The target surface in question is a stretch of helices and neighbouring loops on a bacterial GIY-YIG domain-containing protein, with a mix of nonpolar and charged side chains. The binder is a helical minibinder of 81 residues.

Target sequence: MARRPHYHVYVIELSKDVLLEPRFRKSNPDYVEGQPCVYVGMTGLDPDVRFDKHKAGIQANRYVTKYGLRLLPDLYEGFNPMRYEDAQAREVEIGIDLRSAGFGVWQA

Starting binder: SDAERAERAAREMARLRRRMERVERDIDRVERRLRSASGRERRRLERELAALEARLKRLSREYASVHKEWIYARARIKRQQ

In silico complex, binder last:
């Protein structure tokens, strides 16, 4: 029986103020000054709905609640939707690729 | 230029996305038919579904590669301030 893809990866821009967080800096030793800072996540919800839940502090990542600015659909919309396992792999891959480009990245 | 590379990457991503959407529609059609299929017809549809899923996976990988190129071009643009 086939499983319908309904999982989404997403990328949220974070305020550069997140660079004041020591754990964020420690996770991003190769950050290039001036590059974006982002959160990369996965959800079974519409990314817009998930973003709103983050900003409201509902099952939220604290950096997204505090520093989240907006979704960056250009970085993720073409992968969605996916089966759960595929979305997990994409989330990891996106994080790796962005860090290699000098982005600051947070993933849960 | 980085701007030209990003533009080319965006066009290629859009082309790949359209191809993936067509494959997804074909997957949906086959899955609908599988709900009531049996015997030889069911086995044939299962093979067709597997081929479609493999195609979608290849297209997703191609899309991810082009998306990386787009990200890199964008990263370079921002470094230039």
């Amino acid at each position: 029986m086939a499983r319908r893809p309904h999982y989404h990866v997403y990328v949220i821009e974070l305020s550069k103020d997140v660079l004041l967080e020591p754990r964020f800096r420690k996770s991003n030793p190769d950050y290039v000054e001036g590059q974006p800072c982002v959160y990369v996540g996965m959800t079974g919800l519409d990314p817009d709905v998930r973003f709103d839940k983050h900003k409201a502090g509902i099952q939220a990542n604290r950096y997204v609640t505090k520093y989240g600015l907006r979704l960056l659909p250009d970085l993720y919309e073409g992968f969605n939707p996916m089966r759960y396992e595929d979305a997990q792999a994409r989330e990891v891959e996106i994080g790796i690729d962005l860090r290699s480009a000098g982005f600051g990245v947070w993933q849960a | 230029s980085d701007a030209e590379r990003a533009e080319r990457a965006a066009r290629e991503m859009a082309r790949l996305r359209r191809r993936m959407e067509r494959v997804e529609r074909d997957i949906d059609r086959v899955e609908r038919r599988l709900r009531s299929a049996s015997g030889r017809e069911r086995r044939r549809l299962e093979r067709e579904l597997a081929a479609l899923e493999a195609r979608l996976k290849r297209l997703s990988r191609e899309y991810a590669s082009v998306h990386k190129e787009w990200i890199y071009a964008r990263a370079r643009i921002k470094r230039q301030q």

All structures and binding outcomes here come from a computational assessment of predicted interfaces, not from measurement. Each variant is made from, and compared with, the best design so far, called the incumbent. The first incumbent is the starting binder, which has no reliably predicted placement on the target.

## Variant 1: L56R

Q: True or false: L56R is predicted to bind less tightly than the incumbent.

A: False; predicted binding is roughly equal, and the change is dropped. With either side chain at this spot on its second helix, the binder has no dependable placement, so there are no contacts to interpret.

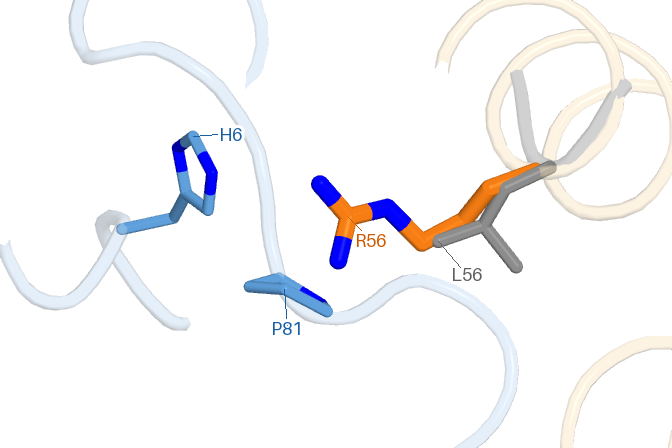
L56R near target His6 and Pro81, with the old binder laid onto the new pose, the old side chain gray, the new one orange and target residues blue. The close-ups each come from a single predicted structure, whose polar contacts are dashed; the text counts only contacts that most of the models share.

## Variant 2: Y63R/Y72G

Q: Does Y63R/Y72G improve predicted affinity?

A: No, predicted affinity drops, and the incumbent stays. The second helix loses two aromatic rings, and glycine tends to destabilize helices, but neither design is placed well enough for contacts to explain the result.

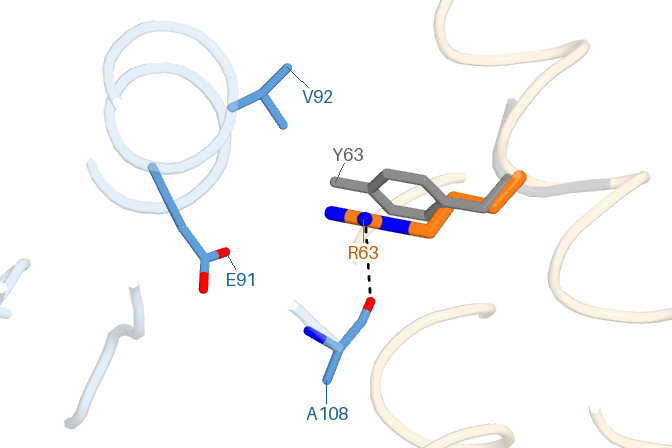
Y63R near target Glu91, Val92 and Ala108, with the old binder laid onto the new pose.

## Variant 3: K78Y

Q: Is K78Y likely to hurt the interaction?

A: No, it is predicted to help greatly, and it is kept. The binder now has a defined placement, with Tyr78, near the end of its second helix, resting against target Pro36 and Phe103. An aromatic ring probably suits these nonpolar loop residues better than a charged lysine does.

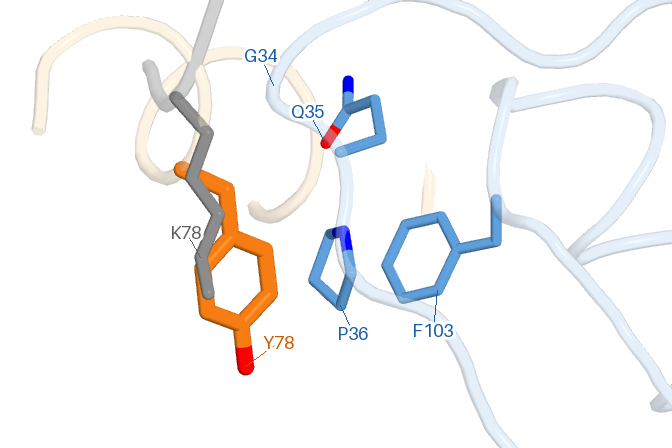
K78Y with target Gly34, Gln35, Pro36 and Phe103.

## Variant 4: L56R/S60L

Q: True or false: L56R/S60L loosens modelled binding.

A: False; modelled binding tightens, and both changes carry forward. Neither old side chain has a consistent partner. Now binder Arg56 forms a salt bridge with target Asp86 and lies against target Arg83 despite their like charges, while binder Leu60 covers target Phe79 and Asp86.

Elsewhere, binder Glu24 and Glu53 pair with target Arg83, and binder Arg17 hydrogen-bonds to the backbone of target Phe79. L56R made little difference earlier, so it may need a settled placement, or Leu60 may supply the gain.

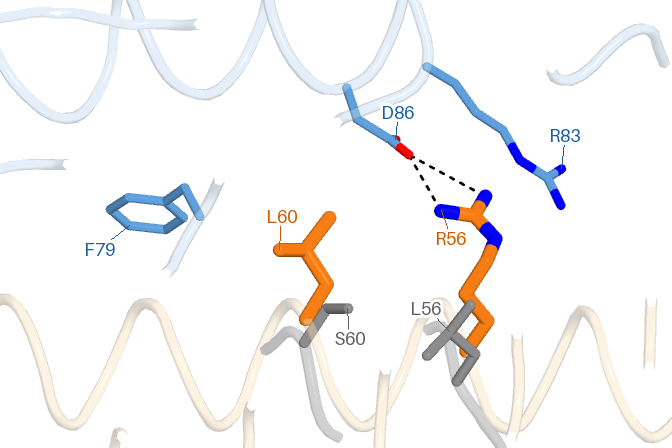
L56R/S60L with target Phe79, Arg83 and Asp86.

## Variant 5: R56M/L60R

Q: Can you tell whether R56M/L60R improves computed affinity?

A: Computed affinity falls sharply, and the variant is discarded. Binder Met56 keeps none of the arginine's contacts, and binder Arg60 only grazes target Phe79, Pro81 and Met82. The hydrogen bond from binder Arg17 also goes. Moving the charge one helical turn apparently fails to replace the bridge to target Asp86 here.

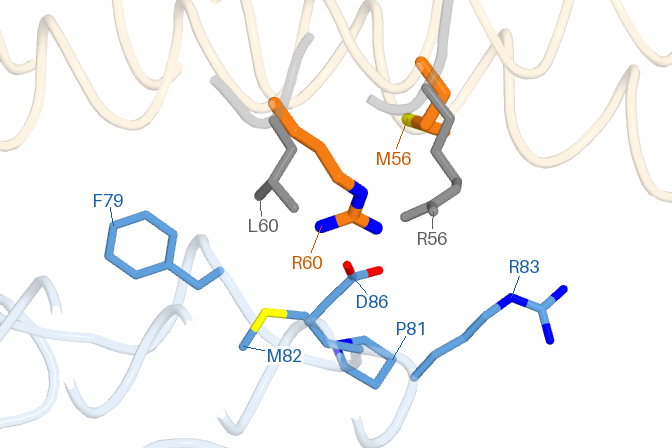
R56M/L60R with target Phe79, Pro81, Met82, Arg83 and Asp86.

## Variant 6: H67N

Q: Would you expect H67N to hurt the interaction?

A: Yes, it is predicted to hurt, so the binder keeps His67. This second-helix histidine touches target Phe79 and hydrogen-bonds to the backbone of target Leu75. Asparagine retains only the Phe79 contact, although binder Glu31 newly meets target Met1. A small polar amide may fill this nonpolar patch less well than a ring.

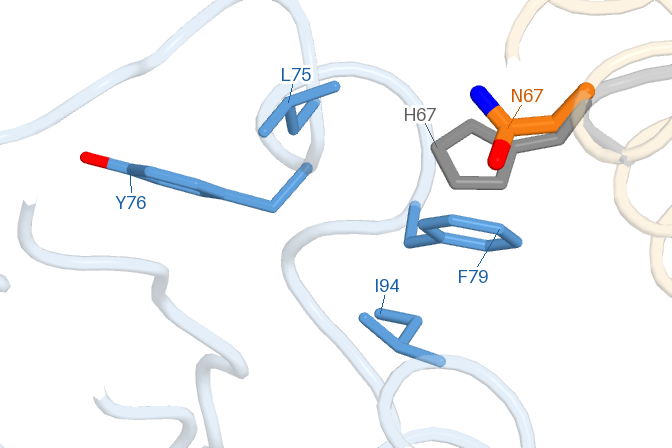
H67N with target Leu75, Tyr76, Phe79 and Ile94.

## Variant 7: Y63Q/H67Y

Q: True or false: Y63Q/H67Y is expected to bind less tightly than the incumbent.

A: False; it is expected to bind more tightly and becomes the incumbent. Binder Tyr67 preserves the histidine's contacts and adds packing against target Leu75, Ile94 and Asp97. Binder Gln63 stays on target Phe79 but leaves target Gly78.

Target Phe79 also gains binder Met13 and loses binder Leu60, while binder Glu24 and Glu31 reach target Pro5 and Ala2, respectively. The larger ring at 67 plausibly helps, but the two changes are not separated.

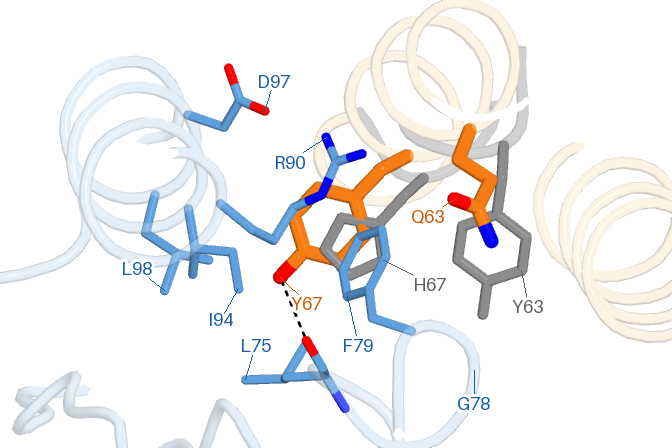
Y63Q/H67Y with target Leu75, Gly78, Phe79, Ile94 and Asp97.

## Variant 8: E24F/R74L

Q: Does E24F/R74L raise modelled affinity?

A: Yes, modelled affinity improves, and both changes are kept. On the binder's first helix, Phe24 gives up the glutamate's salt bridge and lies against target Pro5 and Arg83. Both offer hydrocarbon surface to a ring, which may outweigh the lost charge pair.

Binder position 74 merely shifts from brushing target Asp74 to brushing target Leu75. Binder Ala75 gains target Ala101, while binder Glu31 and Arg79 lose packing. Neither change can take sole credit.

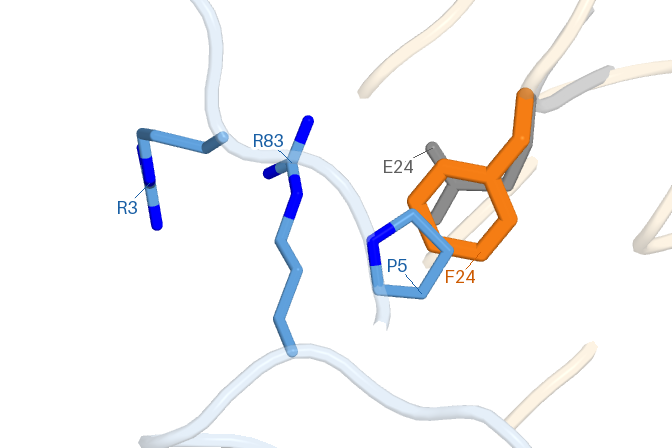
E24F with target Arg3, Pro5 and Arg83.

## Variant 9: F24R/D28E

Q: Is F24R/D28E likely to harm the interaction?

A: Yes, the predicted interaction weakens, and the incumbent stands. Binder Arg24 keeps target Pro5 but loses target Arg83, perhaps through charge repulsion. One turn along, binder Glu28 loses the aspartate's faint contact with target Arg4.

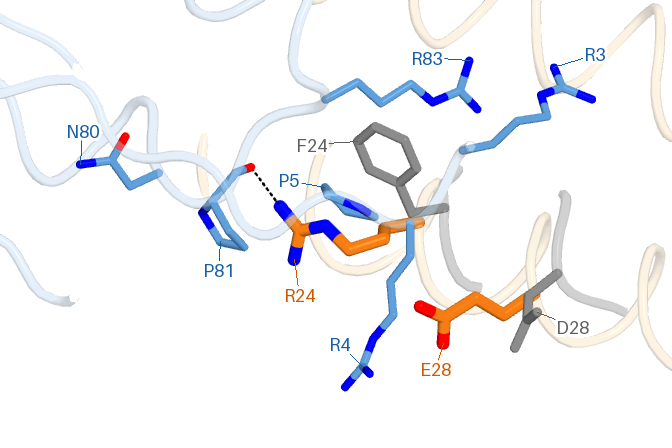
F24R/D28E with target Arg3, Arg4, Pro5 and Arg83.

## Variant 10: R32D/Y67F

Q: True or false: R32D/Y67F weakens computed binding.

A: False; computed binding is about equal, and the incumbent stays. Binder position 32, on the first helix, has no lasting target contact with either charge. Binder Phe67 loses both its hydrogen bond and its packing with target Leu75 but still covers target Phe79, Ile94 and Asp97, and binder Met13 gains target Gly78. The ring seems to matter more than the hydroxyl.

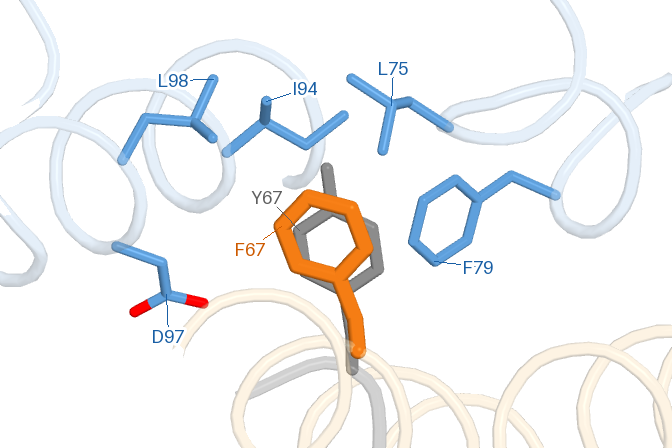
Y67F with target Leu75, Phe79, Ile94, Asp97 and Leu98.

## Variant 11: Q63V/R79N

Q: Would Q63V/R79N improve predicted affinity?

A: No, predicted affinity drops steeply, and neither change is kept. Binder Val63 still meets target Phe79, and binder position 79 trades glancing contacts with target Gln35 and Ala101 for one with target Val32.

The clearer losses lie elsewhere: binder Met13 leaves target Phe79, binder Lys68 leaves target Asp97, and the backbone of binder Leu60 loses a hydrogen bond to target Arg90. Valine, whose branching suits helices poorly, may shift the second helix.

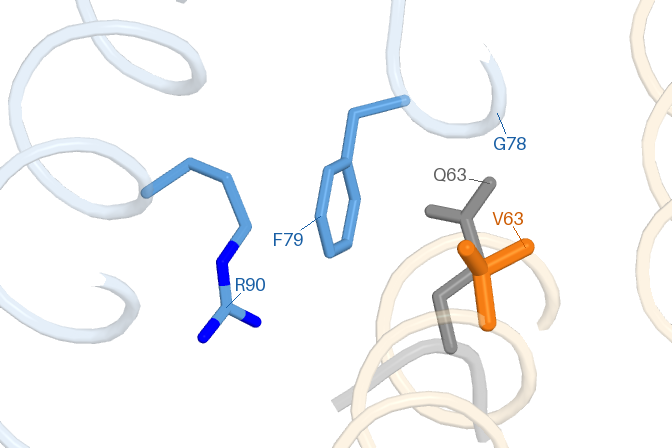
Q63V with target Gly78, Phe79 and Arg90.

## Variant 12: R56L/Q63Y

Q: Is R56L/Q63Y, which restores two starting residues, likely to hurt?

A: Yes, it badly hurts modelled binding and is set aside. Binder Leu56 loses hold of target Arg83 and Asp86. Binder Tyr63 regains target Gly78, and binder Arg17 bonds to that residue's backbone, but binder Met13 leaves target Phe79. Binder Leu60 gains target Met82 while losing its bond to target Arg90. The missing salt bridge is a plausible cause, though bulk at 63 may contribute.

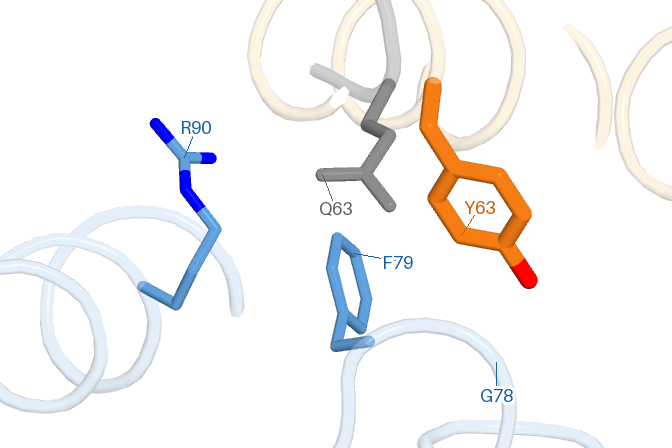
Q63Y with target Gly78, Phe79 and Arg90.

## Variant 13: W70F

Q: True or false: W70F is predicted to bind less tightly than the incumbent.

A: False; predicted binding is tighter, and the change carries forward. Either ring, on the binder's second helix, rests on target Asp74, so local contacts do not explain the gain. The smaller ring may let the binder settle differently: its Met13 gains target Gly78, and its Glu31 touches target Ala2 and hydrogen-bonds to the backbone there.

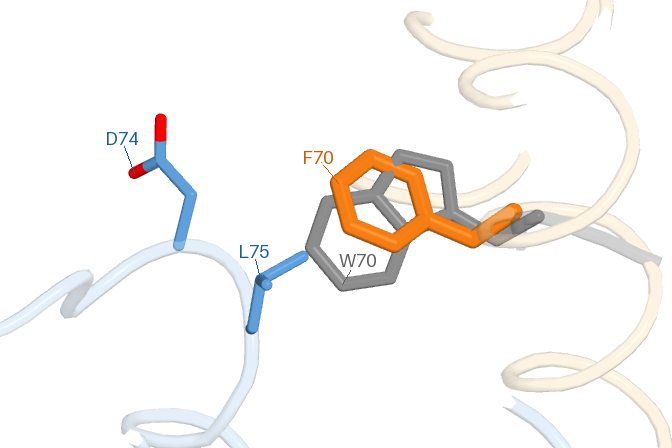
W70F with target Asp74 and Leu75.

## Variant 14: M13F/R56A

Q: Does M13F/R56A increase computed affinity?

A: No, computed affinity is far lower, and the incumbent remains. On the first helix, binder Phe13 keeps target Phe79 but loses target Gly78. Binder Ala56 engages neither target Arg83 nor Asp86. Binder Glu31 leaves target Ala2 and, with binder Glu53, forms new salt bridges to target Arg3. Removing binder Arg56 again accompanies a large drop, though never as a lone change.

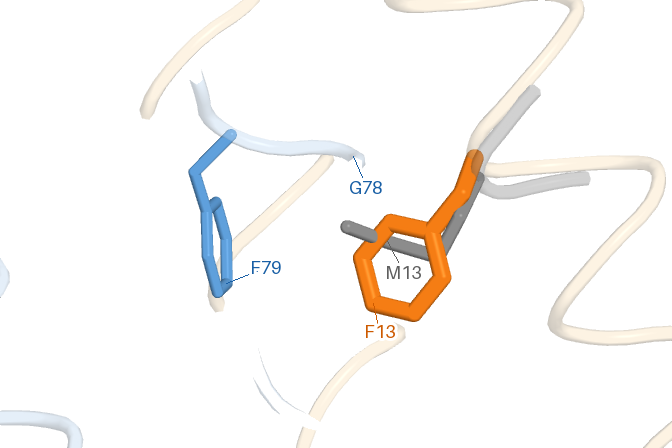
M13F with target Gly78 and Phe79.

## Variant 15: F24M/Y72L

Q: Should F24M/Y72L be expected to hurt the interaction?

A: No, the predicted interaction stays about the same, and the variant is not adopted. Binder Met24 covers target Pro5 and Arg83 as phenylalanine does, suggesting that nonpolar bulk is enough. Binder Leu72 loses the tyrosine's hydrogen bond and packing with target Ser100, and binder Met13 leaves target Gly78, at little apparent net cost.

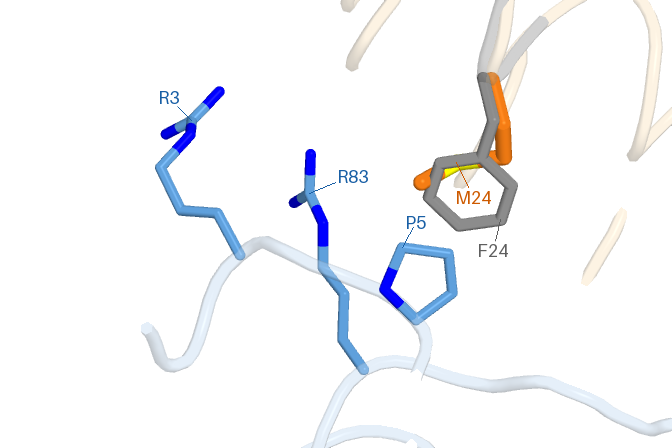
F24M with target Arg3, Pro5 and Arg83.

## Variant 16: L60R/Y67F

Q: True or false: L60R/Y67F reduces modelled binding.

A: False; modelled binding is roughly level, so the incumbent holds. Binder Arg60 loses the backbone bond to target Arg90 but bridges to target Asp86, touches target Met82 and hydrogen-bonds to the backbone of target Phe79. Binder Phe67 keeps its packing without the hydrogen bond, and binder Phe70 and Ile71 gain target Leu75 and Asp97, respectively.

Arginine at 60 is thus tolerated here, which points to the loss of binder Arg56 as the likelier problem in R56M/L60R.

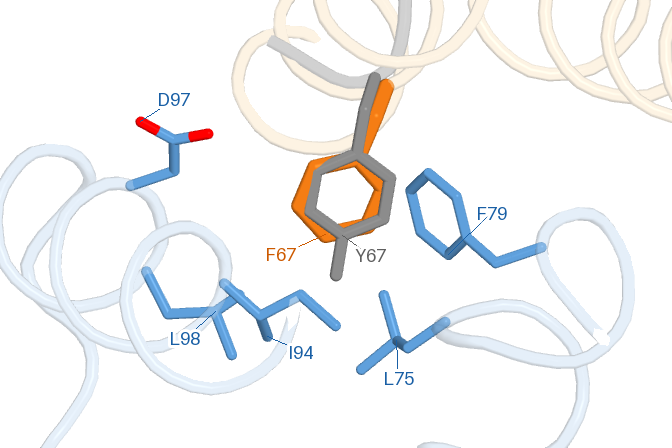
Y67F with target Leu75, Phe79, Ile94, Asp97 and Leu98.

## What this target wants

The best design is variant 13, which carries E24F/L56R/S60L/Y63Q/H67Y/W70F/R74L/K78Y. It has a confidently modelled interface and is predicted to bind far better than the start.

Final binder: SDAERAERAAREMARLRRRMERVFRDIDRVERRLRSASGRERRRLERELAALEARRKRLLREQASVYKEFIYALARIYRQQ

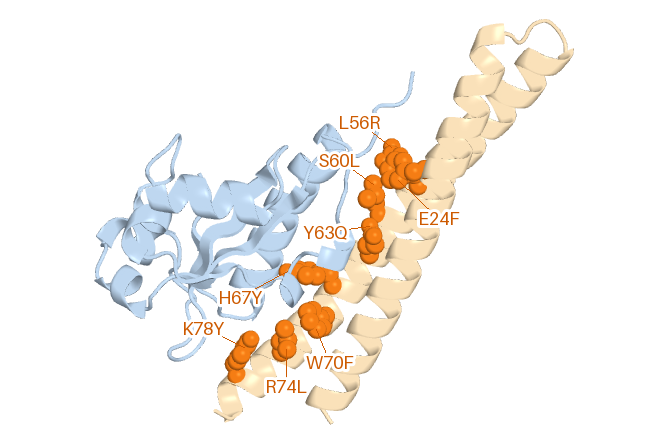
The whole final complex, with the target pale blue, the binder pale orange and side chains that differ from the start as orange spheres.

The predictions favor aromatic rings along the binder's second helix: tyrosine at 78 against target Pro36 and Phe103, tyrosine or phenylalanine at 67 over target Phe79 and Ile94, and phenylalanine rather than tryptophan at 70. They also favor arginine at 56 facing target Asp86, in a design where binder Glu53 pairs with target Arg83.

Binder position 24 appears best with a sizeable nonpolar side chain on target Pro5 and Arg83. Position 60 accepts leucine or, alongside binder Arg56, arginine. Glutamine at 63 and methionine at 13 are the best-supported choices beside target Phe79.

The predictions argue against asparagine at 67 and, on the evidence of paired changes, against arginine at 24, valine at 63 and, most consistently, removing the binder's Arg56.